# Interface mutations in a nanobody against a bacterial ferredoxin

The nanobody covered a surface of bacterial ferredoxin formed by helices and their adjoining loops, where a small hydrophobic patch lay beside a group of acidic side chains.

Target sequence: MPRIPYIETSECMACGTCEVLVPEVFRLDPDKGYAEVINPHGAPEDKIQEAIDSCPAECIHWVEE

Starting nanobody sequence: EVQLLESGGGEVQPGGSLRLSCAASGFTFSEYIMSWYRQAPGKQREWVSTIASYGIVVYAESVKGRFTISRDNAKNTLYLQMSSLRAEDTAVYYCATRLSARFSSDSEPRKRYWGQGTLVTVKP

The predicted pose of the binder on its target:
């Protein structure tokens, strides 16, 4: 895959939407207070795009691998 | 042109219920996430709930268990069923979507689109 999701963790508000929508790719770590990408190829790109679109803080972006 | 038109707001007693609707046009409704946000007077707009195109729903902690988001793709309509309403739920409620960069020209930033809002007042 030419691109993967990237989380700007300084902007993340820990809402959990990305983990709920695409748990195979994103995880919210309660100890860290921000979400992480645990498997950047864990879902189809259109599903990952919906997590990106749903983020209230707009902190998730595509980057080239 | 993207249009989002909310309705169903009004006054309600504490513990009451309301159902909000949002009529959508100008994009392929079934392919995009839809969200509700709200803004109380003097406060920042806050996220309430989102529904994915594939039906997974997520709620802000403050409304979980009391609000239900749903969509009817045949009618291009988003809903928010609100129950057990409290004074802190008083706000203008906005329907929103964000068009994915995947379906726009890749040179354009993705945009969040908003309706005009519908006022919900929960009496003290």

All structures were predicted, and all changes in binding were calculated from them rather than measured. Residues are numbered sequentially along each chain, not by an antibody scheme.

In the starting design, CDR2 residues Y54, I56 and V58 lay over target T17, V20 and L21, while framework W47 rested against target C15, T17 and P56. Binder I33, S53, R98, R110 and R112 faced the acidic region around target E50, D53 and E58.

## 1. V58Q

V58Q ranked lower than the starting design. The CDR2 valine had packed against target T17 and V20. The mutant could not be placed reliably on the target, so what the longer, polar glutamine did there remained unclear.

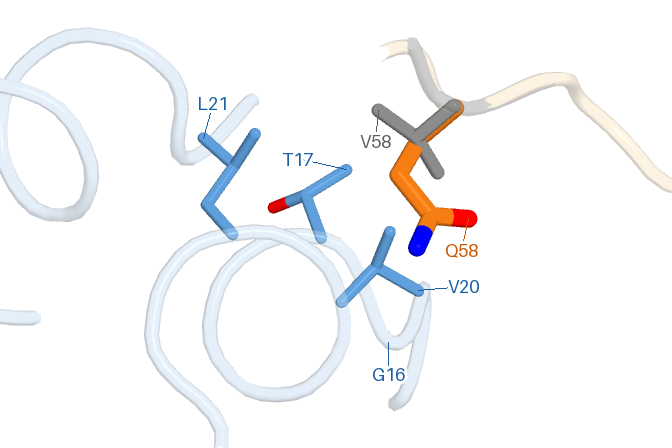
V58Q laid onto the earlier design's pose, with the old side chain gray, the new one orange and target G16, T17, V20 and L21 blue. Throughout, dashed lines are the polar contacts of just the one model drawn; the text counts only contacts that most of the models share.

## 2. I33R

I33R was predicted to impair binding. The CDR1 isoleucine had lain against target E50 and D53. Although arginine might seem suited to these acids, it yielded no dependable pose, suggesting that compact packing mattered more here than complementary charge.

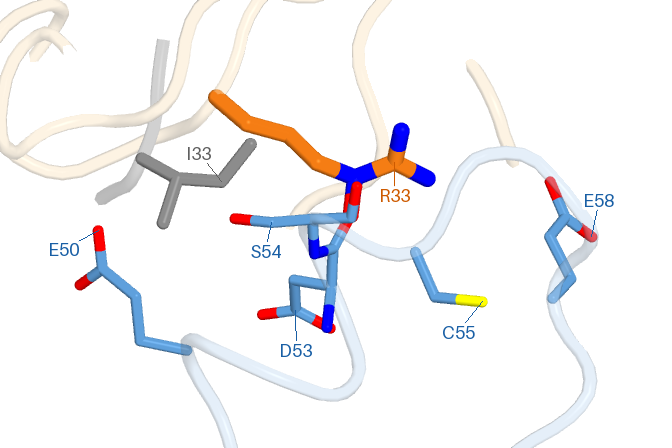
I33R beside target E50, D53, S54, C55 and E58.

## 3. S53W

The calculation disfavored S53W. In CDR2, serine had hydrogen-bonded to target E50 through both backbone and side chain. The mutant's placement was uncertain, but a bulky indole probably could not reproduce that close arrangement.

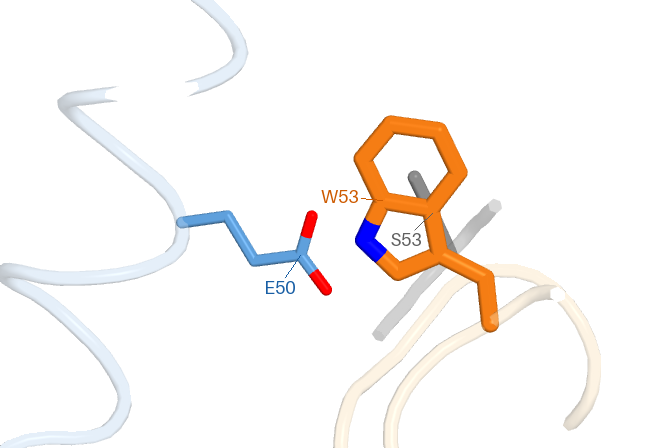
S53W next to target E50.

## 4. S100N

S100N ranked about the same as the starting design and was not retained. The CDR3 serine had touched target Q49, whereas asparagine made no persistent contact, so this interaction apparently contributed little.

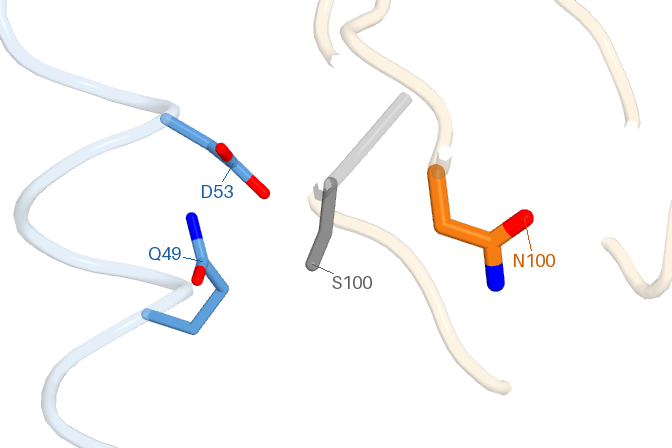
S100N with target Q49 and D53.

## 5. T50R/Y54R

T50R/Y54R was expected to be a weaker binder. In CDR2, T50 had only grazed target S54, while Y54 had hydrogen-bonded to the backbone of target L21 and packed against target K47 and E50. No reliable complex emerged, and the effects of the two arginines could not be separated.

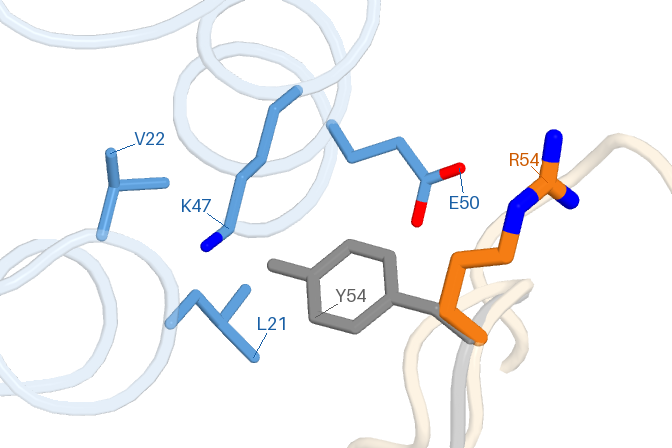
Y54R superimposed on the earlier design's pose, near target L21, V22, K47 and E50.

## 6. I33K

I33K ranked worse than the starting design. Like arginine, lysine left the binding mode unresolved, reinforcing the inference that a long, cationic side chain was a poor substitute for isoleucine against target E50 and D53.

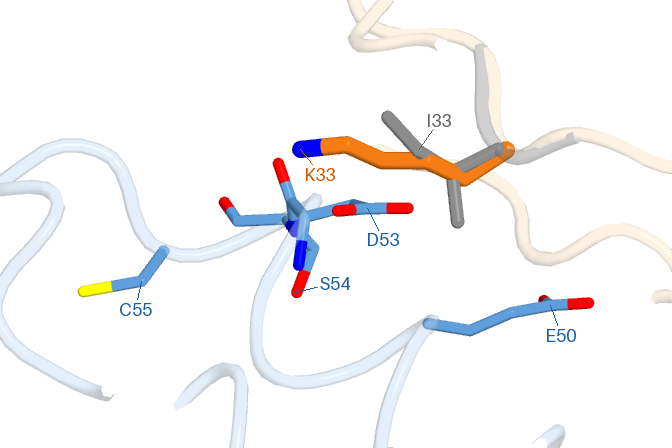
I33K overlaid on the earlier design's pose, with target E50, D53, S54 and C55.

## 7. A101M/R112F

Together, the CDR3 mutations A101M/R112F were predicted to impair binding. Binder A101 had scarcely reached target Q49, but R112 had formed a salt bridge with target E58 and a hydrogen bond to the backbone of target C55. A phenyl ring can supply neither, although the paired mutation and an uncertain pose left the cause open.

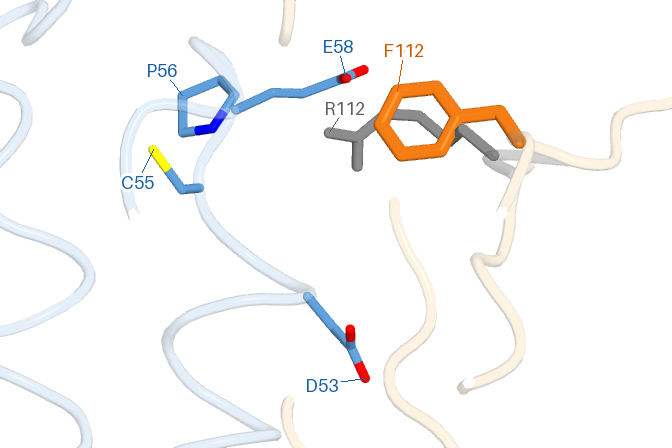
R112F near target D53, C55, P56 and E58.

## 8. I56V

I56V ranked higher and became the best design so far. Valine, one carbon smaller, kept this CDR2 position packed against target V20 and L21. It may have fitted the hydrophobic patch more comfortably, but the unchanged contacts did not explain the gain.

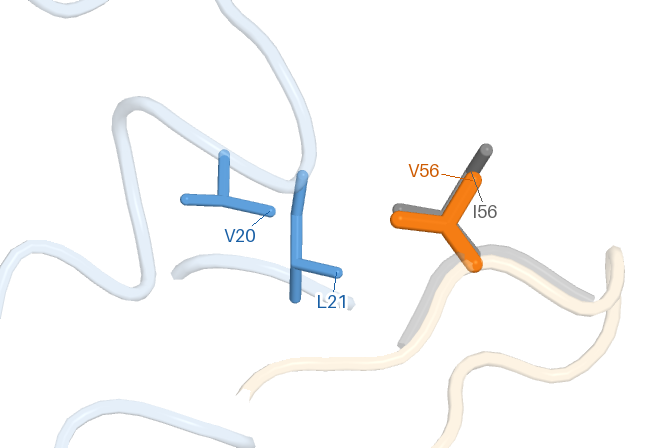
I56V against target V20 and L21.

## 9. T50V

Added to I56V, T50V was predicted to improve binding and was carried forward. Threonine had only brushed target S54, whereas valine packed against it. Exchanging a hydroxyl for a methyl preserves the branched shape and may have lowered the cost of burying this CDR2 position.

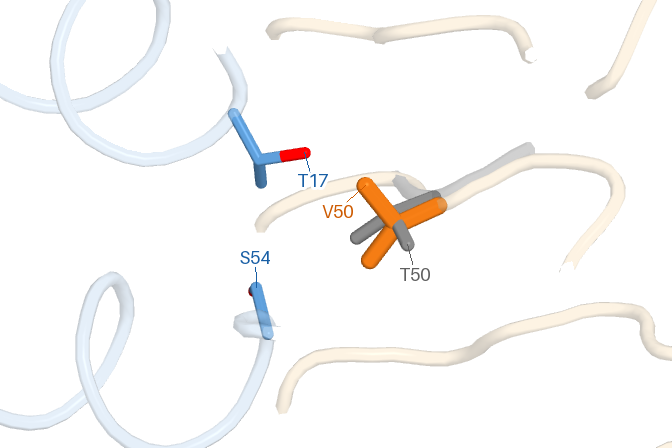
T50V with target T17 and S54.

## 10. S53N

S53N ranked far lower than the best design so far, I56V/T50V. No trustworthy pose was obtained. Even a modestly larger polar residue seemed unable to replace serine in its hydrogen bonding to target E50.

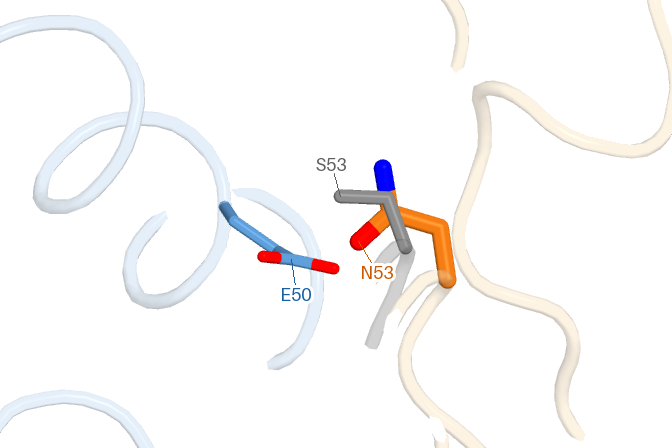
S53N beside target E50.

## 11. Y54R/R98E

Y54R/R98E was strongly disfavored by the calculation. It removed the tyrosine that spanned target L21, K47 and E50, along with a CDR3 arginine that hydrogen-bonded to the backbone of target I52 and lay against target D53. Glutamate may have been repelled by the acidic surface, but the complex was poorly defined and neither mutation was isolated.

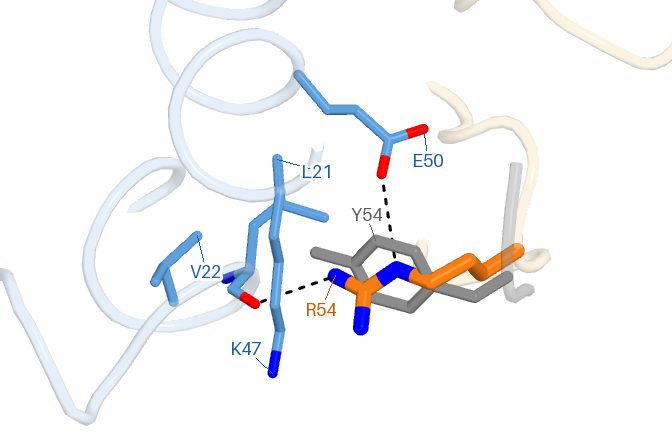
Y54R among target L21, V22, K47 and E50.

## 12. E31H/V58R

E31H/V58R was expected to be a much weaker binder. E31 in CDR1 had made only marginal contact with target E50, while binder V58 had rested on target T17 and V20. The mutant had no convincing placement, and either change could have been responsible.

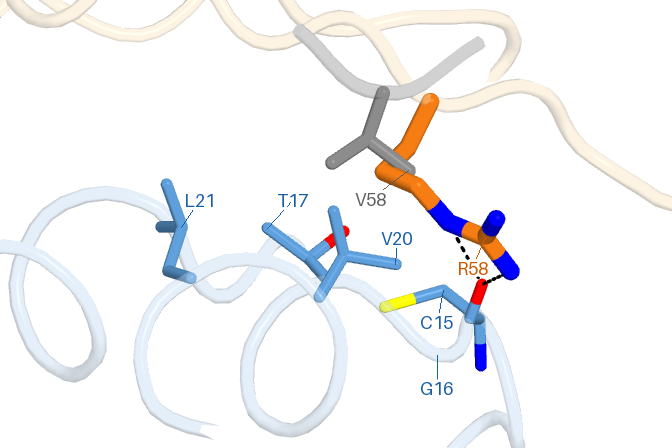
V58R near target C15, G16, T17, V20 and L21.

## 13. Y54V

Y54V alone was predicted to impair binding severely. Valine lacks both the hydroxyl that bonded to the backbone of target L21 and the ring that covered target K47 and E50. The pose became uncertain, consistent with tyrosine serving as an anchor.

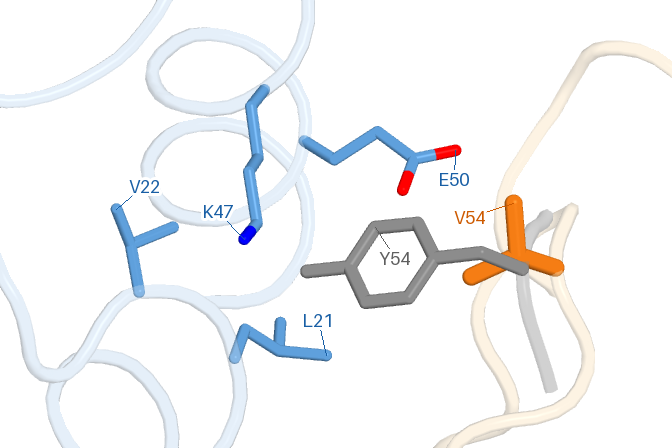
Y54V with target L21, V22, K47 and E50.

## 14. E31Y/V58I

E31Y/V58I ranked far worse. It placed a large ring at a position that had skimmed target E50 and added a carbon to the side chain facing target T17 and V20. No reliable pose resulted, and the earlier contacts did not account for so large a loss.

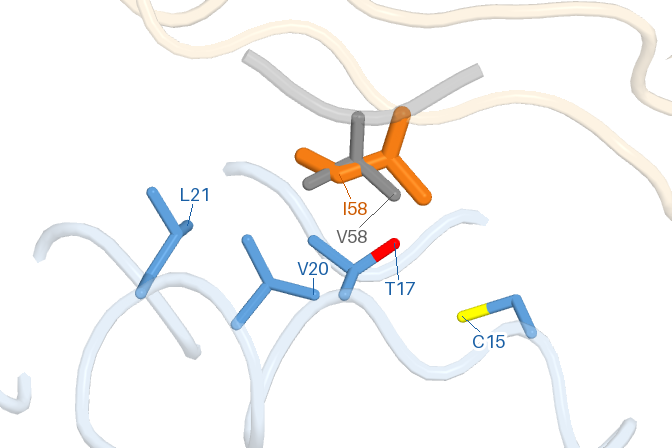
V58I beside target C15, T17, V20 and L21.

## 15. R98K

The calculation favored R98K, which joined I56V and T50V in the best design so far. Lysine gave up the hydrogen bond to the backbone of target I52, stayed against target D53 and formed a salt bridge with target E58. Binder R110 also lost its packing against target D53. The new charge pair plausibly outweighed both losses.

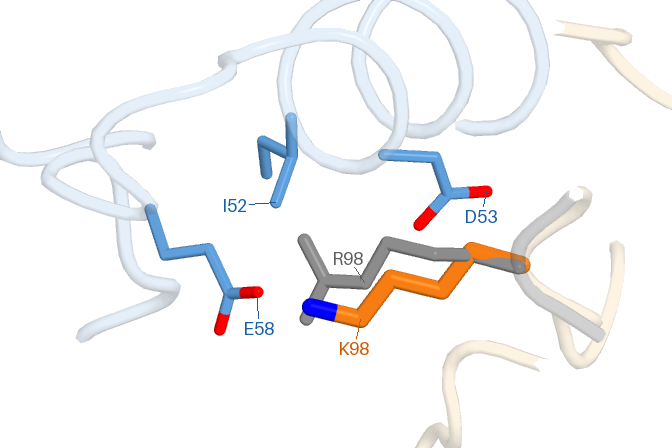
R98K with target I52, D53 and E58.

## 16. V58Q/S105Y

V58Q/S105Y was expected to be a stronger binder, and both mutations were kept. Glutamine lost contact with target V20, remained against target T17 and hydrogen-bonded to the backbone of target C15. In CDR3, neither serine nor tyrosine at position 105 touched the target consistently, but R110 regained its packing against target D53.

V58Q alone had ranked lower in the starting design. The different outcome here could therefore have reflected S105Y, the mutations retained in between, or both.

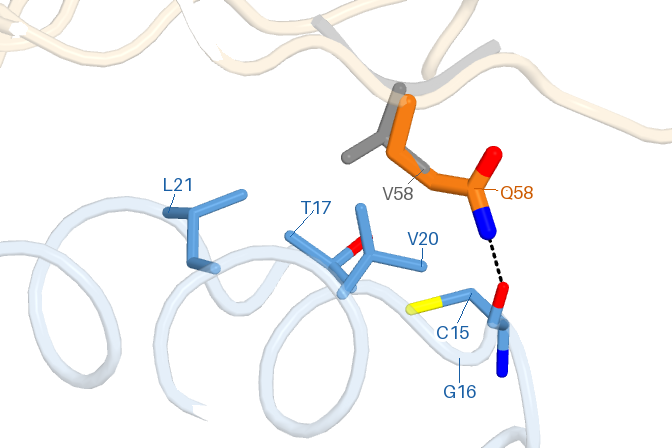
V58Q alongside target C15, G16, T17, V20 and L21.

## 17. I33V/R112K

I33V/R112K ranked lower than the best design so far, mutant 16. Valine still touched target E50 but exchanged target D53 for S54. Lysine preserved the salt bridge to target E58 but lost the hydrogen bond that arginine now made to the backbone of target D53. Reduced contact with that aspartate, through either mutation, may have caused the decline.

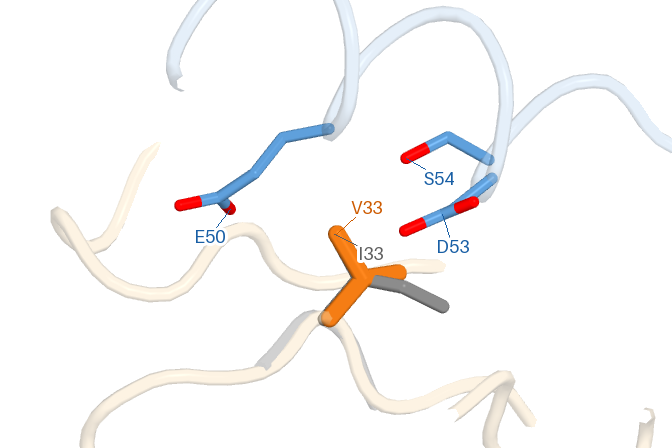
I33V near target E50, D53 and S54.

## 18. S53Y

S53Y was predicted to impair binding greatly. As with tryptophan and asparagine, the nanobody could not be positioned with confidence. All three results suggested that hydrogen bonding to target E50 required a very small residue here.

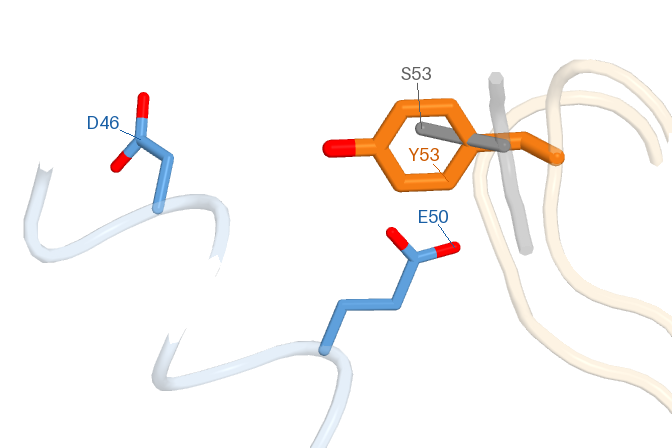
S53Y with target D46 and E50.

## 19. Q58W

Q58W ranked worse and was not retained. Tryptophan kept the hydrogen bond to the backbone of target C15 and extended its packing from target T17 to G16 and V20. Binder W47 and V50 also gained contact with target T17. These added contacts did not explain the decline, though the large ring may have strained the fit.

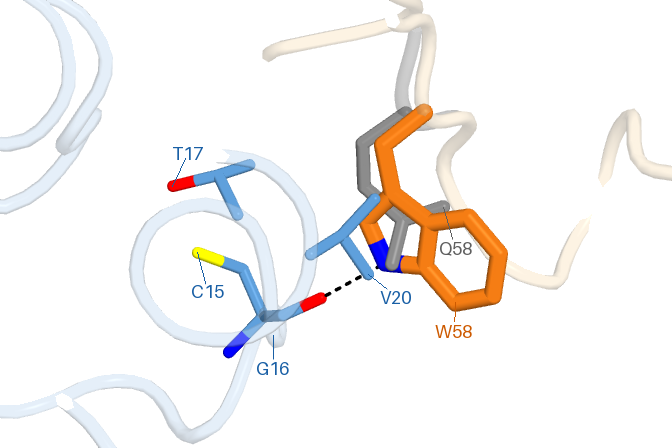
Q58W against target C15, G16, T17 and V20.

## Final design and interface preferences

The best design overall was mutant 16, which carried T50V/I56V/V58Q/R98K/S105Y. It ranked far better than the starting design, and its interface was predicted with confidence.

Final nanobody sequence: EVQLLESGGGEVQPGGSLRLSCAASGFTFSEYIMSWYRQAPGKQREWVSVIASYGVVQYAESVKGRFTISRDNAKNTLYLQMSSLRAEDTAVYYCATKLSARFSYDSEPRKRYWGQGTLVTVKP

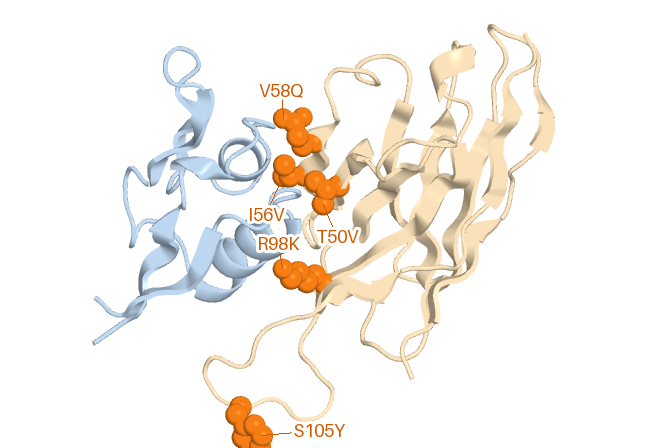
The whole final complex, with the target pale blue, the binder pale orange and side chains that differ from the start shown as orange spheres.

The predictions favored a binder anchored through CDR2, with a small serine at position 53 hydrogen-bonding to target E50 and a tyrosine at 54 spanning target L21, K47 and E50. Compact valines were preferred at binder position 50, against target S54, and at 56, against target V20 and L21. Binder Q58 reached the backbone of target C15, on which framework W47 also rested, but was favored only alongside the other retained mutations.

On the acidic side, the calculation favored binder K98, R110 and R112 paired with target D53 and E58, with isoleucine packing at binder position 33. It argued against enlarging binder S53, replacing Y54, placing tryptophan at 58 or introducing positive charge at 33. Neither opposite charge nor additional contact was sufficient by itself to improve predicted binding.